Q: The target is Candida albicans dihydrofolate reductase: MSKPNVAIIVAALKPALGIGYKGKMPWRLRKEIRYFKDVTTRTTKPNTRNAVIMGRKTWESIPQKFRPLPDRLNIILSRSYENKIIDDNIIHASSIESSLNLVSDVERVFIIGGAEIYNELINNSLVSHLLITEIEHPSPESIEMDTFLKFPLESWTKQPKSELQKFVGDTVLEDDIKEGDFTYNYTLWTRK

The starting design is an 80-residue minibinder: SSPELERLAEYYEDLLDEMEDLVKSEILDPNDDEVRDMFEALYQAHFLIVNSNTDEMAEDAFEYYLPIFRGFMRRLRRRQ

In silico complex, binder last:
Amino acid sequence: MSKPNVAIIVAALKPALGIGYKGKMPWRLRKEIRYFKDVTTRTTKPNTRNAVIMGRKTWESIPQKFRPLPDRLNIILSRSYENKIIDDNIIHASSIESSLNLVSDVERVFIIGGAEIYNELINNSLVSHLLITEIEHPSPESIEMDTFLKFPLESWTKQPKSELQKFVGDTVLEDDIKEGDFTYNYTLWTRK
Amino acid sequence: SSPELERLAEYYEDLLDEMEDLVKSEILDPNDDEVRDMFEALYQAHFLIVNSNTDEMAEDAFEYYLPIFRGFMRRLRRRQ
């Protein structure tokens, strides 16, 4: 394959890896937002940008006047889409493979959700990295969840923080970040 | 990021803190659908401001969500 390696980026509540309830997140990880923006926009090569891949529901959750997400190529996946460049910043595609045939000057590709896209693409061989923000809570079972990552993490290796730091460059990586009763850490995983 | 973007993002961080305080004092039920919707809207406002690449986009996101919060607070006070 001549396609770039792809990373999933997601925040999930341990141990069950819950990510939502009724289409909403039960947490407000304010520093995680800055991490997300920094990691998904940062490039190291001149004249490149990153791409973000999302499902149609995630795209539609962004008010129309604030779409596409700035400074990144936005790729929207739907089984019903023709593979088409909409403009310089927006691609429609029916699969991740076909979308990547349409890109040029993209350094990294990040899958940003939602759950259906995460759970389908985790098994795609193009996905080589997981950026999981691991969230902990004293009583995780008390937090209502109906949406979970179905990731076979036994086939993945959690990397030391130094490897994550290499991946994200100058991005500041705080440890044990507290927001309300939630504590979280950024992690990097690669396939065994 | 610009000083203006940071100030606008901080405003919504403060609104999220206010909502968290209302939950902690048990004025808001975190499992109520309307409360969840308001948290989601504030979090999305913060997300869009941080992801903005111009002060104008950040200001637009700020102004888009502020009336939604103010409406929520008016409804909350009527129910109290």

Where do they meet?

A: The binder's first helix faces target R28, R30 and R34, largely with acidic side chains. Its second runs from target K22 and K24 across hydrophobic I33 and F36, and its third covers target F66. All structures and binding changes here are computed, not measured.

Q: What do E13D and Y43W do?

A: Binder E13, in helix 1, meets target R30 and R34; Y43, in helix 2, lies against target M25, R28 and I33 and hydrogen-bonds to the L29 backbone. Predicted binding hardly changes, so neither is kept. D13 moves its salt bridge from target R34 to R30, while W43 loses L29 but retains the other packing, which may suffice.

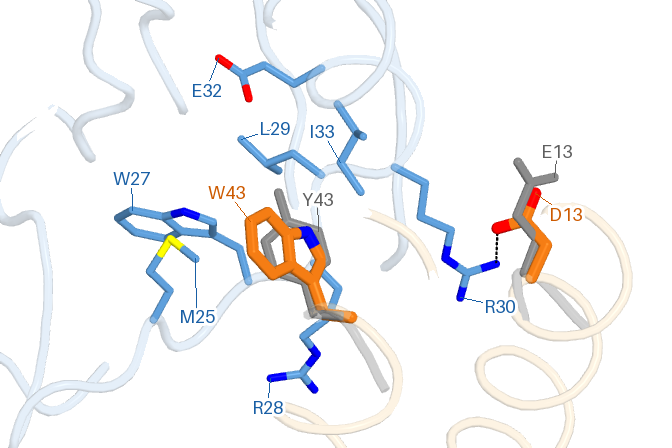
Y43W and E13D near target M25, R28, L29, R30 and I33, with old side chains gray, new ones orange and target residues blue. Here and below, any dashes link polar atoms that lie close in one sampled model; the text counts only contacts that most of the models share.

Q: And N53K with A61L?

A: Loop residue N53 hydrogen-bonds to target D71, and A61, in helix 3, touches target F66. The calculation strongly disfavors this candidate. K53 forms a salt bridge with D71 and L61 still meets F66, so the local contacts don't explain the drop.

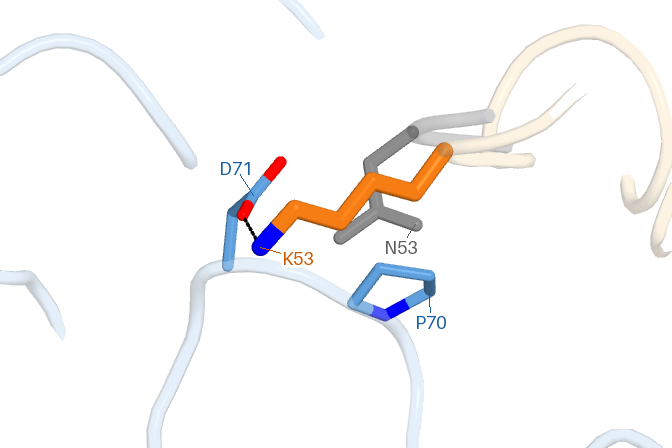
N53K beside target P70 and D71.

Q: What about L16Y and E40H?

A: L16, in helix 1, rests on target R28 and R30; E40, in helix 2, touches target K24 and hydrogen-bonds to the M25 backbone. This candidate is predicted to bind better and becomes the working design. Y16 lies against R28 and hydrogen-bonds to its backbone, while H40 keeps only K24. Tyrosine's added hydrogen bond may help, though neither substitution is tested alone.

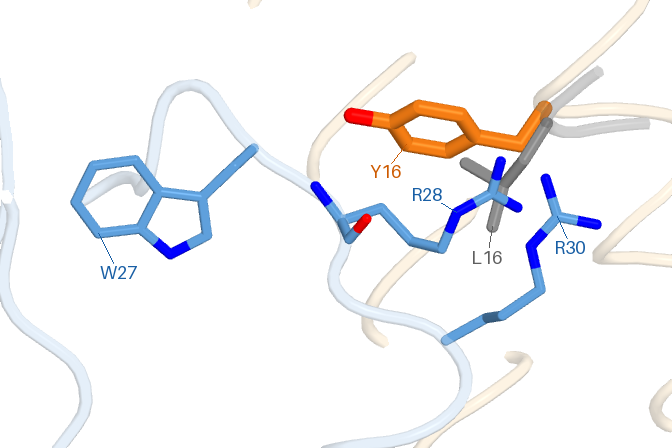
L16Y beside target W27, R28 and R30.

Q: How do E6H and N51Y fare?

A: E6, in helix 1, now grazes target R34; N51, in helix 2, touches target K37 and hydrogen-bonds to R72. The modelled interaction gets much weaker. H6 has no lasting contact. Y51 reaches target F36, L69 and the K37 backbone but loses the R72 hydrogen bond, suggesting that a small polar group fits better.

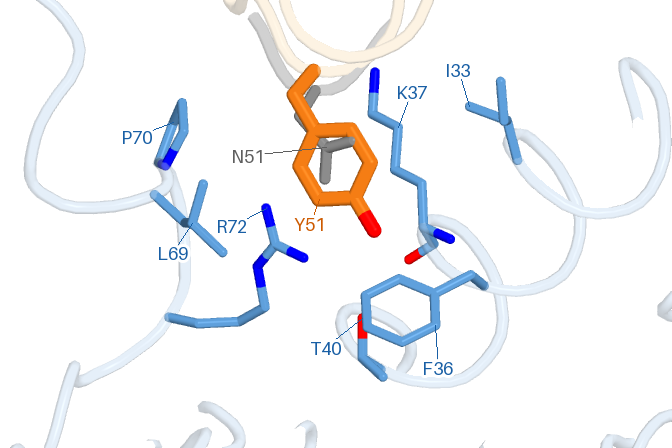
N51Y among target F36, K37, L69 and R72.

Q: Suppose helix 2 takes H40E, Q44Y and L48A?

A: H40 touches target K24, Q44 hydrogen-bonds to the target's S61 backbone, and L48 sits against target P63 and F66. This is expected to be a far weaker binder. E40 gains a salt bridge to K24, but Y44 only brushes S61 and A48 loses P63. The missing hydrogen bond and hydrophobic cover probably outweigh the new charge pair.

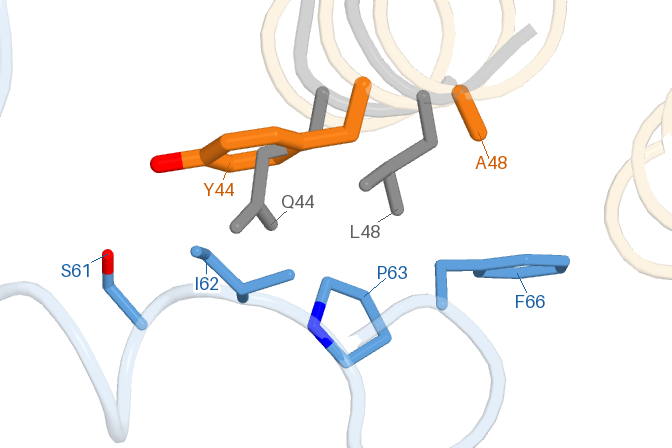
L48A and Q44Y near target S61, I62, P63 and F66.

Q: What comes of Y16L with Y64F?

A: Y16 holds target R28, and Y64, in helix 3, lies on target P63 and F66. The calculation finds little difference, and the working design stays. L16 touches R28 without the hydrogen bond, and F64 preserves the ring's contacts, so neither hydroxyl appears essential.

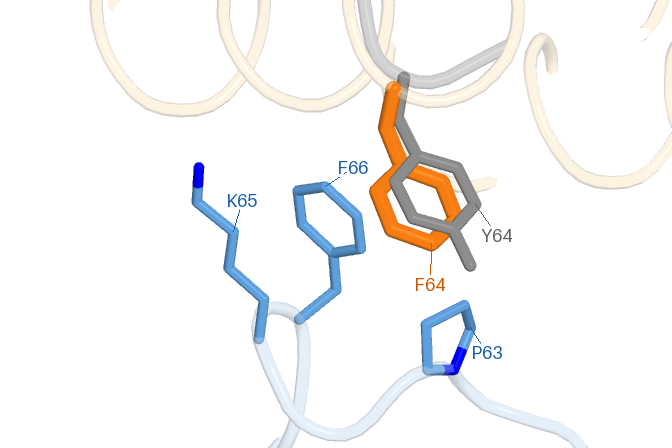
Y64F beside target P63, K65 and F66.

Q: And Y16L with D37S and H40Y?

A: Besides Y16 on target R28, this involves helix 2 neighbors of target K24: D37 forms a salt bridge with it and H40 leans on it. The candidate is predicted to bind slightly worse. L16 and Y40 keep their partners, but S37 scarcely reaches K24. Removing the acid may be the cost.

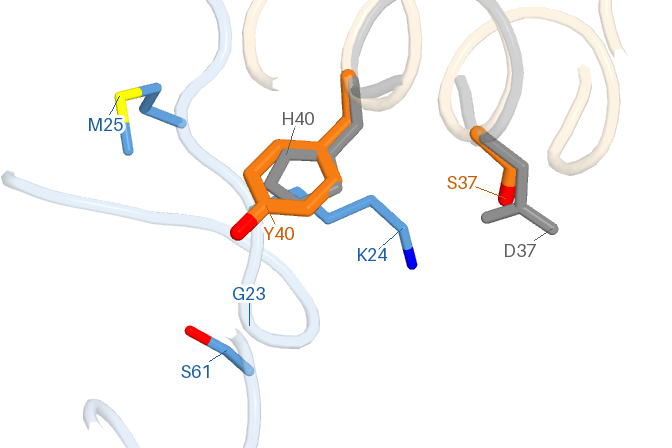
H40Y and D37S near target G23, K24, M25 and S61.

Q: What happens with V50Y and Y64A?

A: V50, in helix 2, nestles among target I33, R34 and K37, while Y64 covers target P63 and F66. The modelled interaction weakens. Y50 hydrogen-bonds to R34 but loses K37, and A64 loses P63. Poorer packing at either position could be responsible.

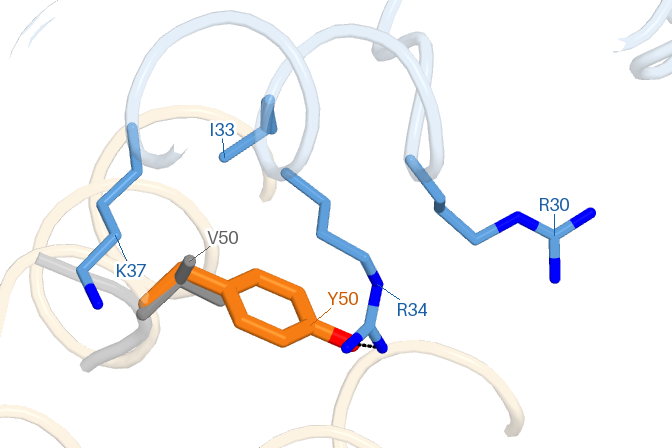
V50Y among target R30, I33, R34 and K37.

Q: How about S25A, N31K and A61I?

A: S25, in helix 1, has no stable target contact, loop residue N31 skims target E144, and A61 touches target F66. The calculation slightly favors this candidate, making it the working design. The new residues have much the same contacts. Isoleucine may fit F66 more snugly, but leucine here belonged to a strongly disfavored candidate, so bulk alone is a doubtful explanation.

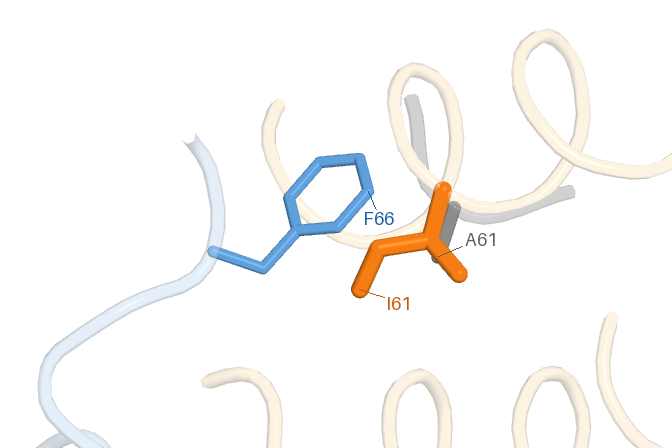
A61I beside target F66.

Q: What do L8Y and E63D bring?

A: Neither L8, in helix 1, nor E63, in helix 3, engages the target. Predicted binding stays level, and they are not kept. Their replacements also sit outside the interface, which probably explains it.

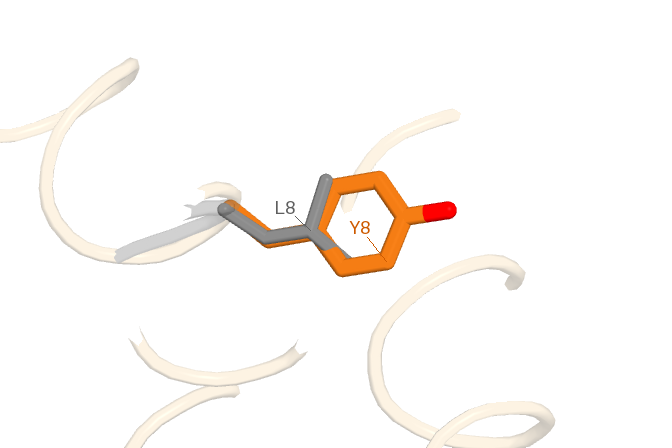
L8Y, with no target residue close enough to draw.

Q: And Y16W with H46I?

A: Y16 rests on target R28, and H46, in helix 2, on target R30 and I33. The candidate is expected to bind about equally well and is set aside. W16 adds target W27 and I46 shifts to R28, but salt bridges disappear elsewhere, perhaps cancelling any gain.

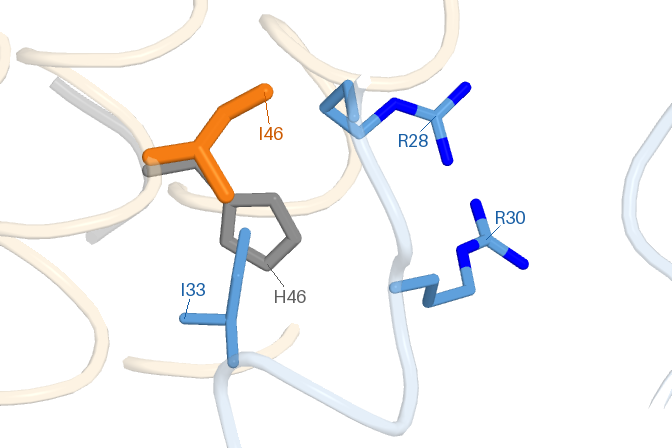
H46I near target R28, R30 and I33.

Q: What about E18R with H46T?

A: E18, in helix 1, has no steady partner on the target; H46 still meets target R30 and I33. The modelled interaction gets slightly stronger, and both substitutions enter the working design. R18 stays off the interface, T46 keeps only I33, and binder D14 gains a salt bridge to R30. The smaller threonine may leave R30 freer to pair, though its effect isn't isolated.

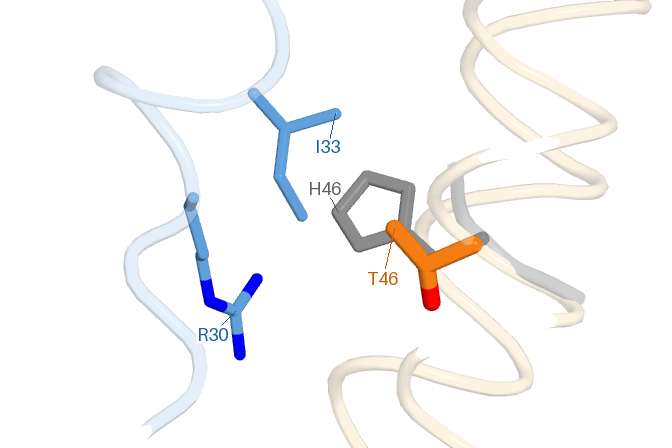
H46T beside target R30 and I33.

Q: How do R36Y and T46Y compare?

A: Binder R36, in helix 2, touches target Y21 and pairs with E144, close to the like-charged K22; T46 touches target I33. The calculation has no clear preference, so the working design stands. Y36 hydrogen-bonds to the target backbone at Y21 and K24, and Y46 to target R30 and R34. Losing the E144 salt bridge, and binder D14's bridge to R30, may offset this.

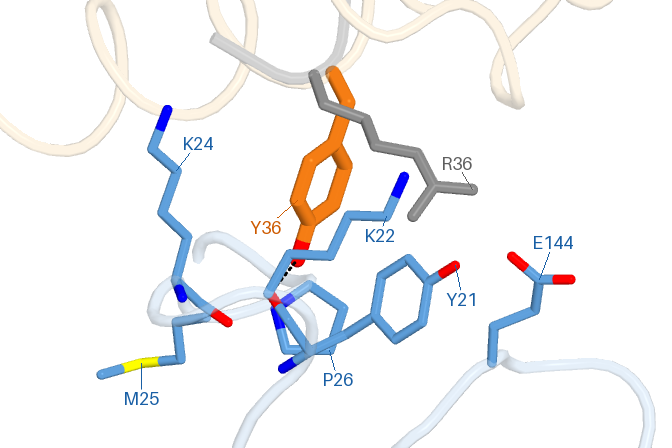
R36Y among target Y21, K22, K24, P26 and E144.

Q: What if L8Y comes with T54S?

A: L8 and loop residue T54 make no lasting target contact. Modelled binding is essentially unchanged, and neither is adopted. Y8 and S54 likewise find no partner, the likely reason.

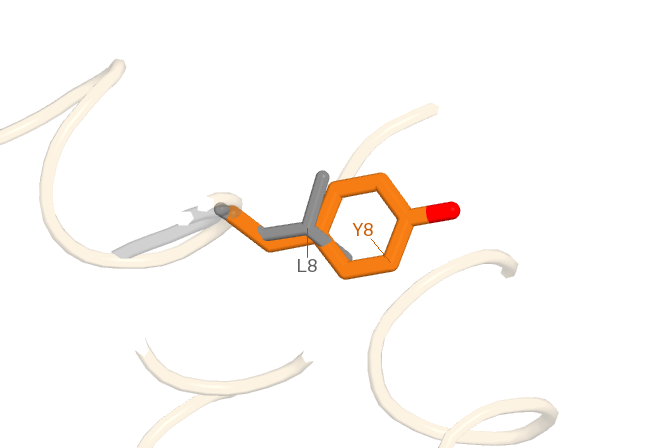
L8Y, with no target residue in drawing range.

Q: And Y16W, Q44E and I61V?

A: Y16 touches target R28, Q44 bonds to the target's S61 backbone, and I61 meets target F66. Predicted binding is about the same, so these are not kept. W16 adds target W27, V61 retains F66, and E44 nearly loses S61. Charged glutamate lacks glutamine's hydrogen-bond donor, a loss that added contacts may balance.

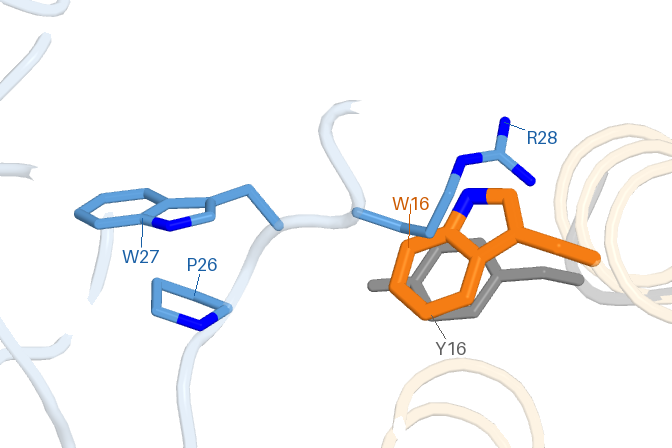
Y16W beside target P26, W27 and R28.

Q: Which design comes out best overall?

A: It carries L16Y, E18R, S25A, N31K, E40H, H46T and A61I, and is predicted to bind far better than the start, with a confidently modelled interface: SSPELERLAEYYEDLYDRMEDLVKAEILDPKDDEVRDMFHALYQATFLIVNSNTDEMAEDIFEYYLPIFRGFMRRLRRRQ

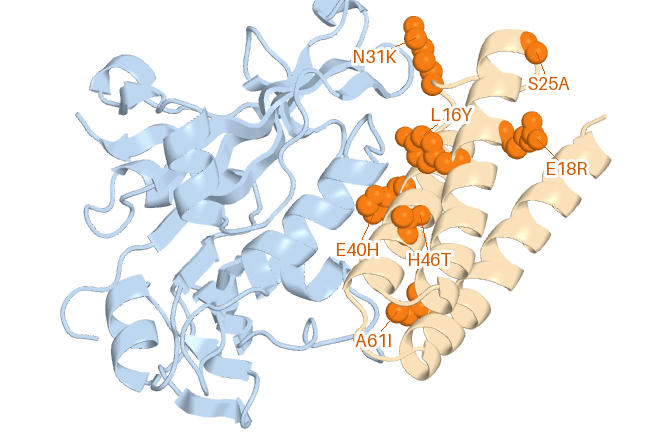
The final complex, with the target pale blue, the binder pale orange and side chains that differ from the start as orange spheres.

Q: What does this target want from a binder?

A: The predictions favor acids facing its basic residues: binder E6, E13, D14 and D17 around target R28, R30 and R34, and binder D33 and D37 at target K22 and K24. They favor hydrophobic cover for target F66 from binder L48, M57, I61 and an aromatic at 64, with binder Y43, F47 and V50 over target I33 and F36. Binder amides Q44, N51 and N53 supply hydrogen bonds. An aromatic at 16 and threonine at 46 appear in favored candidates, though both positions tolerate alternatives.

The calculation disfavors candidates that put tyrosine at binder 44, 50 or 51, shrink 48 or 64 to alanine, or combine N53K with A61L, and mildly disfavors one lacking the acid at 37. These substitutions all come in groups, so individual blame is uncertain. Extra contacts alone do not ensure better predicted binding, especially when they displace an existing hydrogen bond or salt bridge.